Researcher: A lysine on one helix of the target, a phage tail protein from Campylobacterales, sits among tyrosines from both chains of the starting antibody Fv.

The target sequence is: MKKITINGKEVTVREPKVRDMRAVAHHASEEDKEVHLIANLTGMSVDEIDDLSVQDYKKLQKELHDFLA

The starting design is: VH: EVQLVESGGGLVQPGGSLRLSCAASGFTFSRSLMSWVRQAPGKGLEWVANIDPKNGKTYYLDSLKGRFTISRDNAKNSLYLQMNSLRAEDTAVYYCARYDYSLFEEGEPWGQGTLVTVSS VL: DIQMTQSPSSLSASVGDRVTITCRASQGIDIDLAWYQQKPGKAPKLLLYAIDILLSGVPSRFSGSGSGTDFTLTISSLQPEDFATYYCQQLYSNPWTFGQGTKVEIK

Here is the predicted structure of the unmutated complex.
Amino acid sequence: MKKITINGKEVTVREPKVRDMRAVAHHASEEDKEVHLIANLTGMSVDEIDDLSVQDYKKLQKELHDFLA
Amino acid sequence: EVQLVESGGGLVQPGGSLRLSCAASGFTFSRSLMSWVRQAPGKGLEWVANIDPKNGKTYYLDSLKGRFTISRDNAKNSLYLQMNSLRAEDTAVYYCARYDYSLFEEGEPWGQGTLVTVSS
Amino acid sequence: DIQMTQSPSSLSASVGDRVTITCRASQGIDIDLAWYQQKPGKAPKLLLYAIDILLSGVPSRFSGSGSGTDFTLTISSLQPEDFATYYCQQLYSNPWTFGQGTKVEIK
């Protein structure tokens, strides 16, 4: 797991498992899959993620990208 | 597939006005920060304006403030740029751009552009 | 405003060469750095964002690195389709400024 700072607060990003990928597979778009995956890995709500700046969302994307690499 | 298609460009005289449109598809437009970027012939890229999806707050290149207005219509998945008091230096290709990509989405986050020519 | 300075402004290279383009920000921009490729008469194409994340479909010979104020785009083995102009852009604060561009030409 990784810890990063979002809006001045520490957020823990859990390493994704196959179960996490399957839990979001039913969403129609890659956008919805990704947002819900990040929500599950961080414990943030989708609303909290939707309220992030583009810059802060990219920090979460980068951690997810690094886990999947 | 993400798609952005600009329209509304053309030839206009100095002091004139134009309204550019951008039709979006393949992503959730209402959650997306949208931008206009321009490129004068033979020159580099220049950011023009942003519009925030949440609070609707707009930001402009300082030299364009008061002349250009960015707006959006989420029901129509459309972005607009109202350009007033046009000058020769506003001659450029104008691109519609999106910046909140997903890791595995396909399609281009920028459109193909629409040419605006300001000439007597 | 944050100024983005690319180096070099142009370069000549041969197919197979390793090409390195640098981009320097006038202040720290965290990870908010993107790279674009533009061919004549075409719209810019996004290559990388967040310093080093390749957009889907971008060849793996492209890579990004850097931190703080100094960033690098590398093409490990230049191909004929890579002759183009490359731009960096910071997305840390408005206005989201671009570098002046680097033209990569055939030698």

How do they meet?

Modeller: Every structure and effect here comes from a computed prediction of the interface, not from measurement. H: and L: mark the heavy and light chains, each numbered sequentially, and residues without a prefix are the target's. Your lysine is K58, touched by H:Y99, H:Y101 and L:Y49. The light chain also meets K59 and K62, while the heavy chain reaches the acidic E31, D32 and E34 and the nonpolar L64 and L68. Each variant is made from, and compared with, the best design so far, the incumbent.

Researcher: Is a variant with L: I to S at position 53 and Y to T at position 92 likely to gain or lose affinity?

Modeller: It is predicted to lose affinity. In CDR-L2, L:I53 rests against K62 and H65. Serine still touches H65 but trades packing on K62 for a hydrogen bond, perhaps a poor exchange. Position 92 only grazes Q55 either way, though its share of the loss is unknown.

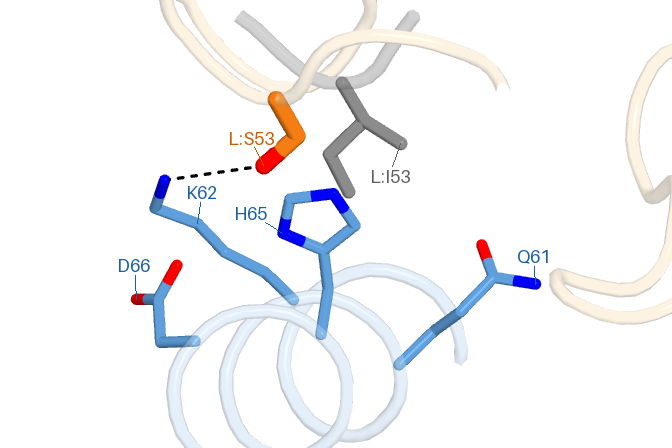
L: I to S at position 53 near Q61, K62, H65 and D66, with the old side chain gray, the new one orange and target residues blue. Only one of the repeated predictions is pictured each time, with dashes for its possible hydrogen bonds; the discussion ignores those that don't recur across predictions.

Researcher: Does L: L to D at position 91 improve complementarity?

Modeller: Yes, predicted binding improves, and this becomes the incumbent. The CDR-L3 residue keeps its backbone hydrogen bond to Q55 and adds a salt bridge to K58, as does L:D32. H:Y99 and H:Y101 let go of that lysine, which seems better served by carboxylates at its charged tip.

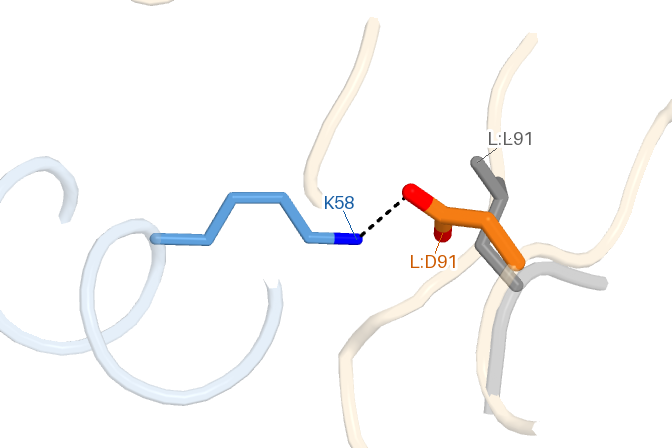
L: L to D at position 91, beside K58.

Researcher: Suppose I claim that H: F to H at position 27, H: L to R at position 33 and L: I to T at position 31 make a better binder. Do you agree?

Modeller: I disagree; predicted binding is far worse. In the incumbent, H:F27 brushes E31, H:L33 brushes V54, and L:I31 lies against K58, K59 and K62. The variant has no reliable pose, so I cannot describe new contacts or single out a substitution.

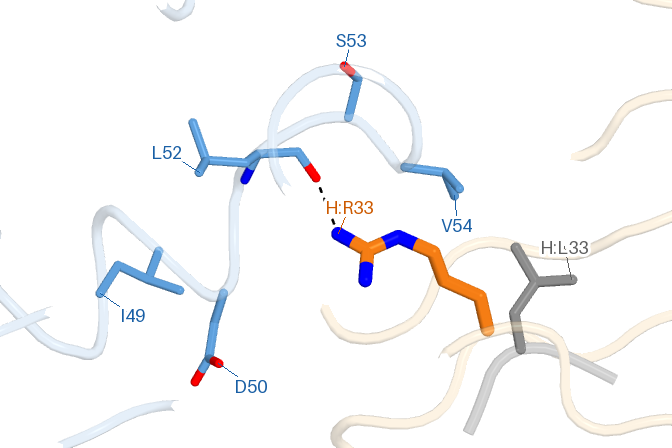
H: L to R at position 33, with I49, D50, L52, S53 and V54.

Researcher: How does H: Y to I at position 101 with F to R at position 104 fare?

Modeller: Far worse, in the prediction. Both sit in CDR-H3. Isoleucine packs against V54 and K58 but lacks the tyrosine's backbone hydrogen bond to Q61. Arginine pairs with E34, giving up the phenylalanine's contact with L68. Salt bridges from H:R98 to E31 and L:D30 to K59 also disappear, so the new pairing apparently costs more than it brings.

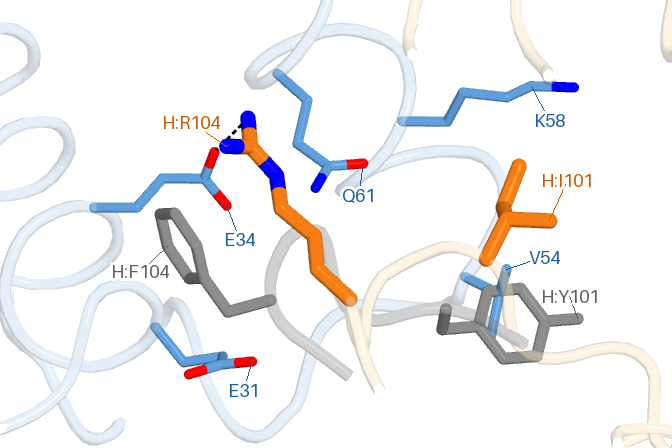
H: Y to I at position 101 and F to R at position 104 near E31, E34, V54, K58 and Q61, with the old binder laid onto the new pose.

Researcher: Would affinity rise or fall with L: I to K at position 31 and Y to I at position 49?

Modeller: It is expected to fall sharply. L:I31 lies among target lysines, and the framework residue L:Y49 packs against K58 and Q61 and hydrogen bonds to Q61. No dependable pose emerges for the variant. Charge repulsion and loss of the tyrosine are both plausible causes.

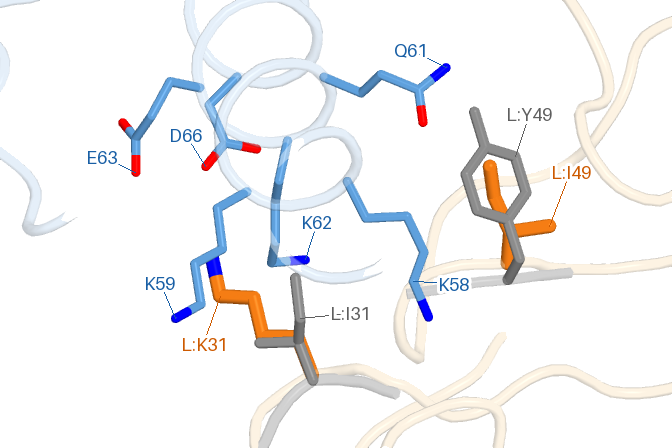
L: I to K at position 31 and Y to I at position 49, laid onto the earlier design's pose near K58, K59, Q61, K62, E63 and D66.

Researcher: Does the fit improve with H: E to K at position 105 and L: A to T at position 50?

Modeller: No, modelled binding worsens greatly. H:E105 touches E30 and lies near the like charge of E31, so lysine looks attractive on paper. L:A50 makes a backbone hydrogen bond to K62. With both replaced, the complex cannot be placed with confidence, and the cause stays open.

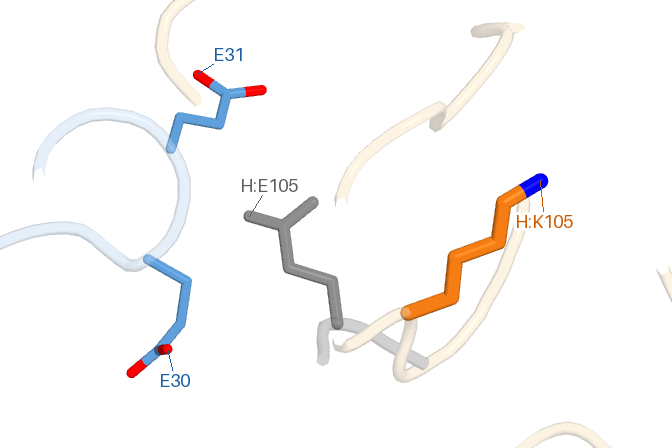
H: E to K at position 105, near E30 and E31.

Researcher: My claim is that H: Y to E at position 99 with S to V at position 102 binds better. Agree or disagree?

Modeller: Agree, it is predicted to bind better and becomes the incumbent. Serine touches only E30, whereas valine packs against E30, E31 and E34, probably using the nonpolar stems of those glutamates. Position 99 loosens its contact with V54, and H:T28 regains a hydrogen bond to E31. The credit belongs to the pair.

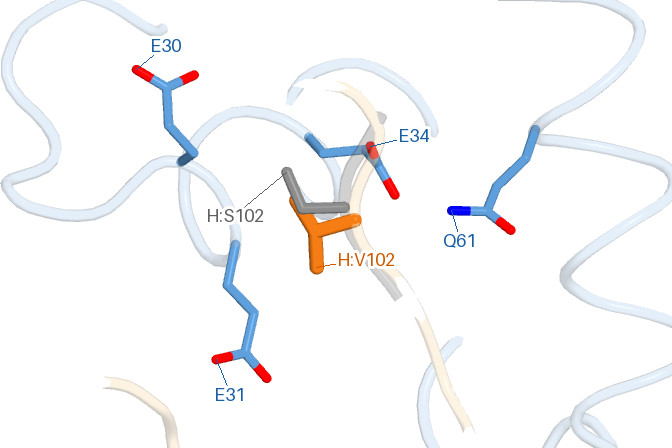
H: S to V at position 102, with E30, E31, E34 and Q61.

Researcher: How does L: Y to Q at position 49 compare?

Modeller: It fares far worse in the model. Glutamine only skims K58, losing the tyrosine's packing there and its packing and hydrogen bond with Q61. As the sole substitution, it suggests that a polar group cannot stand in for the broad ring.

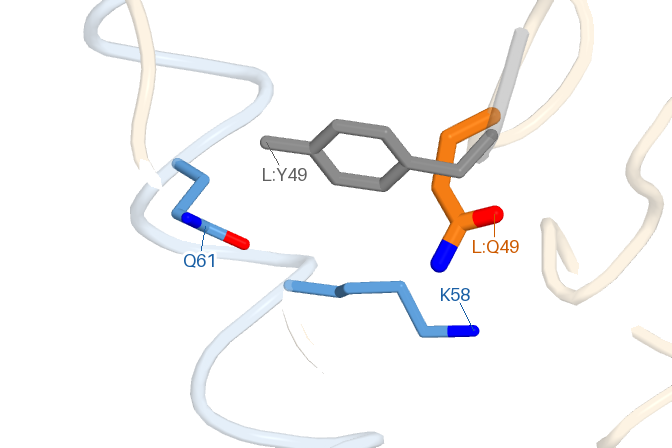
L: Y to Q at position 49, beside K58 and Q61.

Researcher: Assess H: L to F at position 103 with L: Y to Q at position 92. Gain or loss?

Modeller: A predicted loss of affinity. H:L103 packs against E34, L64 and H65. Phenylalanine keeps the backbone hydrogen bond to E34 but packs only on H65, so a flat ring may suit this spot less than branched leucine. Position 92 stays marginal to Q55, but a cost there cannot be excluded.

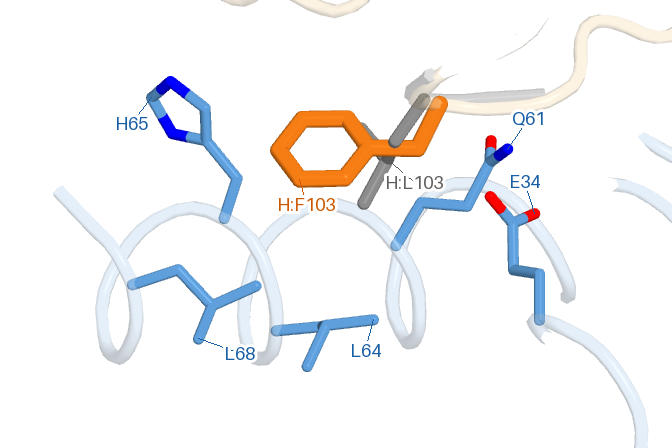
H: L to F at position 103, among E34, Q61, L64, H65 and L68.

Researcher: Do H: E to W at position 99 and L: Y to D at position 49 improve the interface?

Modeller: No, computed binding is much worse. Tryptophan, like glutamate, hardly reaches V54. Aspartate forms a salt bridge with K58 but abandons Q61. Together with the glutamine result, this suggests that position 49 needs the tyrosine's reach more than a charge.

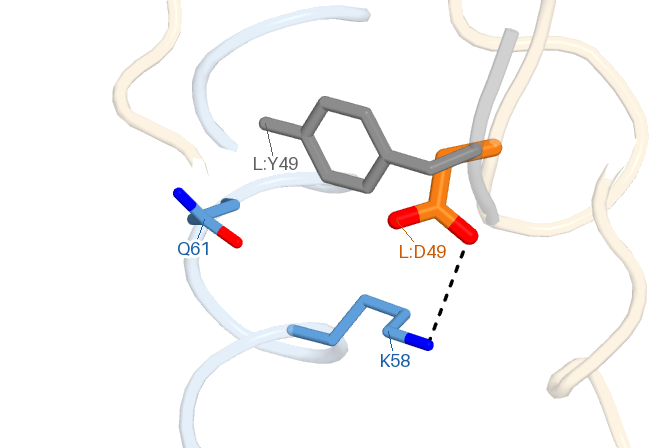
L: Y to D at position 49, beside K58 and Q61.

Researcher: I claim a better binder from H: F to Q at position 27, H: Y to L at position 101 and L: A to T at position 50. Do you agree?

Modeller: I disagree; it is predicted to bind far worse. Position 27 loses its faint touch on E31, and neighbouring H:T28 loses its hydrogen bonds to that residue. L:T50 packs against K62 in place of alanine's backbone hydrogen bond. H:L101 preserves the backbone bond to Q61, so the visible damage lies mainly around the other substitutions.

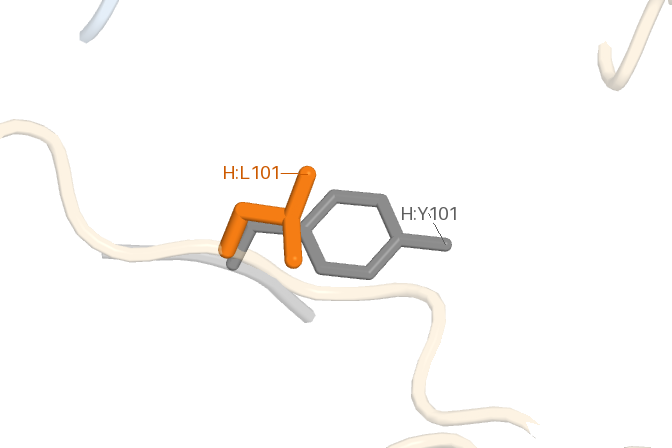
H: Y to L at position 101, with no target residue close enough to draw.

Researcher: How does a variant fare with H: G to N at position 56, H: Y to L at position 101 and L: D to Y at position 52?

Modeller: It fares better in the prediction and becomes the incumbent. L:D52 has a salt bridge to K62, whereas tyrosine packs along K62, H65 and D66 and hydrogen bonds to K62 and D66. That wider coverage is the likeliest reason, though it is not isolated. Position 56 makes no lasting contact either way, and position 101 keeps its backbone bond to Q61.

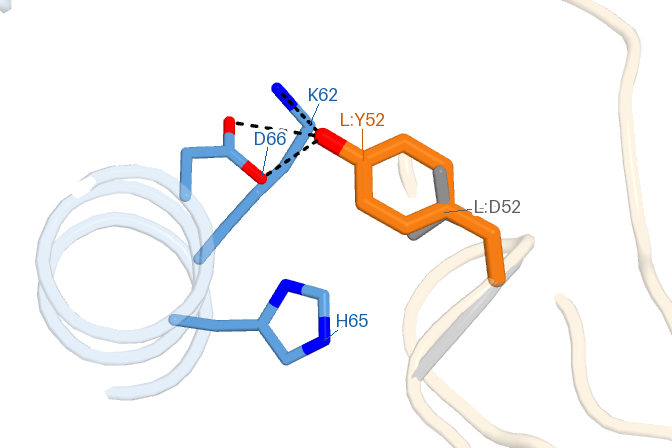
L: D to Y at position 52, with K62, H65 and D66.

Researcher: Is affinity likely to rise or fall with H: F to S at position 104 and G to T at position 107?

Modeller: It is predicted to fall. H:F104 packs against E30 and L68, while serine hydrogen bonds to E30 and leaves L68, probably uncovering nonpolar surface. Neither residue at position 107 holds the target, although replacing glycine could alter the loop.

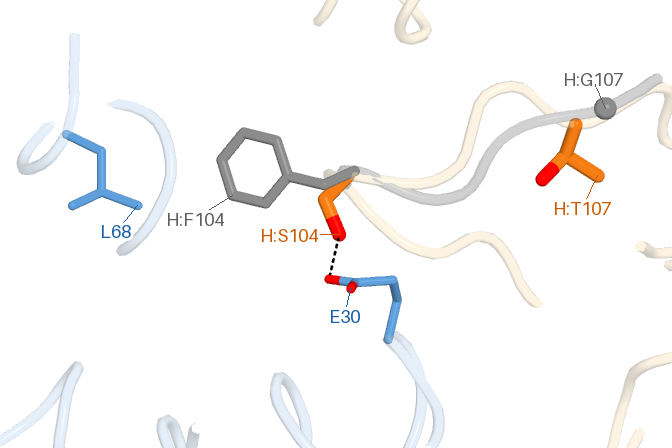
H: F to S at position 104 and G to T at position 107, with E30 and L68.

Researcher: Is complementarity improved by H: R to Y at position 31, H: L to Y at position 101 and L: Y to Q at position 52?

Modeller: No, predicted binding drops steeply. H:R31, in CDR-H1, forms salt bridges with E31, D32 and D50, and tyrosine there has no stable contact. L:Q52 keeps only a hydrogen bond to D66, shedding the ring's packing. Position 101 still bonds to Q61. Either of the stripped sites could account for much of the loss.

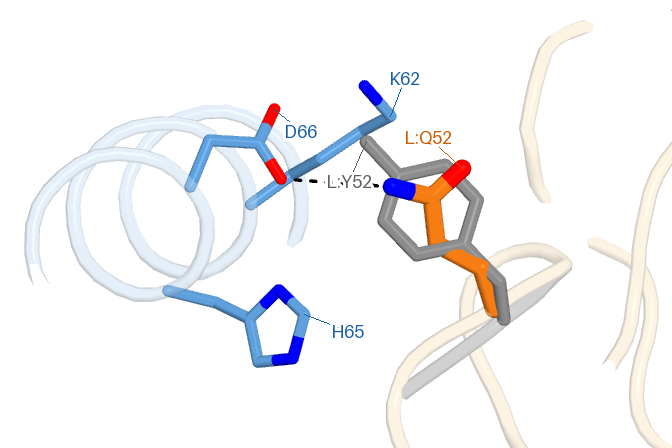
L: Y to Q at position 52, with K62, H65 and D66.

Researcher: Claim: H: E to L at position 99 binds better. Agree or disagree?

Modeller: Disagree; modelled binding is worse. Both side chains merely graze V54, so direct contacts do not explain it. H:R31 loses its salt bridge to E31, hinting at an indirect effect.

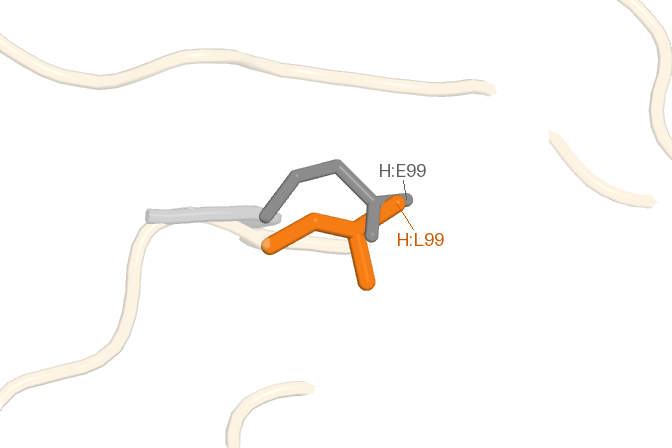
H: E to L at position 99, with no target residue near enough to draw.

Researcher: Briefly, how does H: D to L at position 100 with V to I at position 102 do?

Modeller: About equally, by prediction, so the incumbent stays. Leucine removes a like charge near E31 and packs against Y57, while isoleucine touches the same glutamates as valine. The contacts look better, and they do not explain the lack of gain.

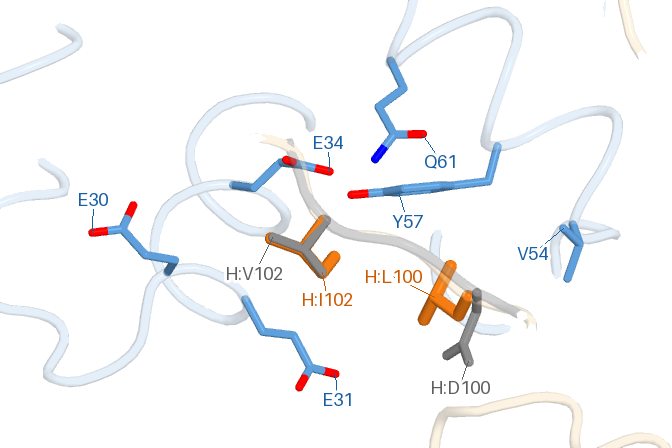
H: D to L at position 100 and V to I at position 102, with E30, E31, E34, V54, Y57 and Q61.

Researcher: Would H: L to Y at position 101 with F to S at position 104 gain or lose affinity?

Modeller: It is expected to lose affinity. The backbone bond from position 101 to Q61 survives, but H:S104 touches only E30, and H:R31 and H:R98 lose their salt bridges to E31. Every replacement of H:F104 gives up L68 and accompanies a decline, though none comes alone.

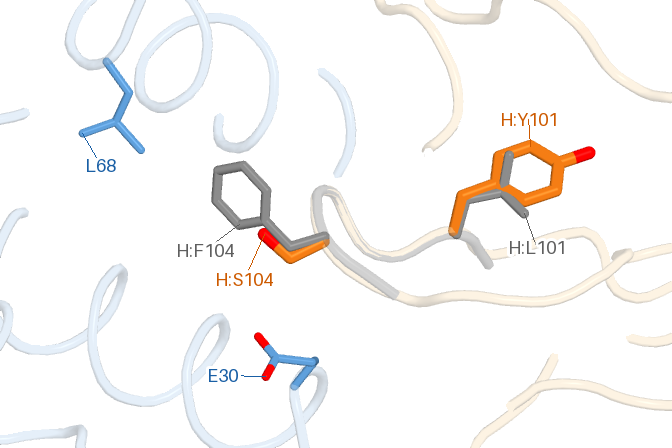
H: L to Y at position 101 and F to S at position 104, with E30 and L68.

Researcher: Which design is best overall?

Modeller: The incumbent carrying H:N56, H:E99, H:L101, H:V102, L:Y52 and L:D91. Its modelled interface is confident, and it is predicted to bind far better than the start.

Its sequence is: VH: EVQLVESGGGLVQPGGSLRLSCAASGFTFSRSLMSWVRQAPGKGLEWVANIDPKNNKTYYLDSLKGRFTISRDNAKNSLYLQMNSLRAEDTAVYYCAREDLVLFEEGEPWGQGTLVTVSS VL: DIQMTQSPSSLSASVGDRVTITCRASQGIDIDLAWYQQKPGKAPKLLLYAIYILLSGVPSRFSGSGSGTDFTLTISSLQPEDFATYYCQQDYSNPWTFGQGTKVEIK

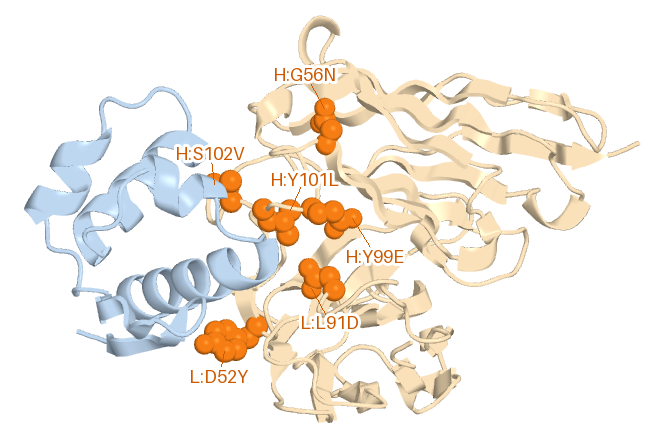
The whole final complex, with the target pale blue, the binder pale orange and side chains that differ from the start as orange spheres.

Researcher: What does this target want from a binder?

Modeller: The predictions favor matched charges alongside broad packing. On the basic helix, they favor aspartate at L:91 for K58, supported by L:D32, with L:D30 facing K59. They favor tyrosine at L:49 across K58 and Q61, tyrosine at L:52 along K62, H65 and D66, and isoleucines at L:31 and L:53.

On the acidic side, they favor H:R31 and H:R98 near E31, valine or isoleucine at H:102, leucine at H:103 against L64 and H65, and phenylalanine at H:104 on L68. Glutamate is preferred to leucine at H:99, for unclear reasons.

The evidence is cleanest for L:49, L:91 and H:99, each changed alone; the rest comes from combined substitutions or modelled contacts. Above all, the predictions argue against giving up the packing of L:Y49, L:Y52 or H:F104 for a polar or charged side chain, even one that offers a hydrogen bond or salt bridge.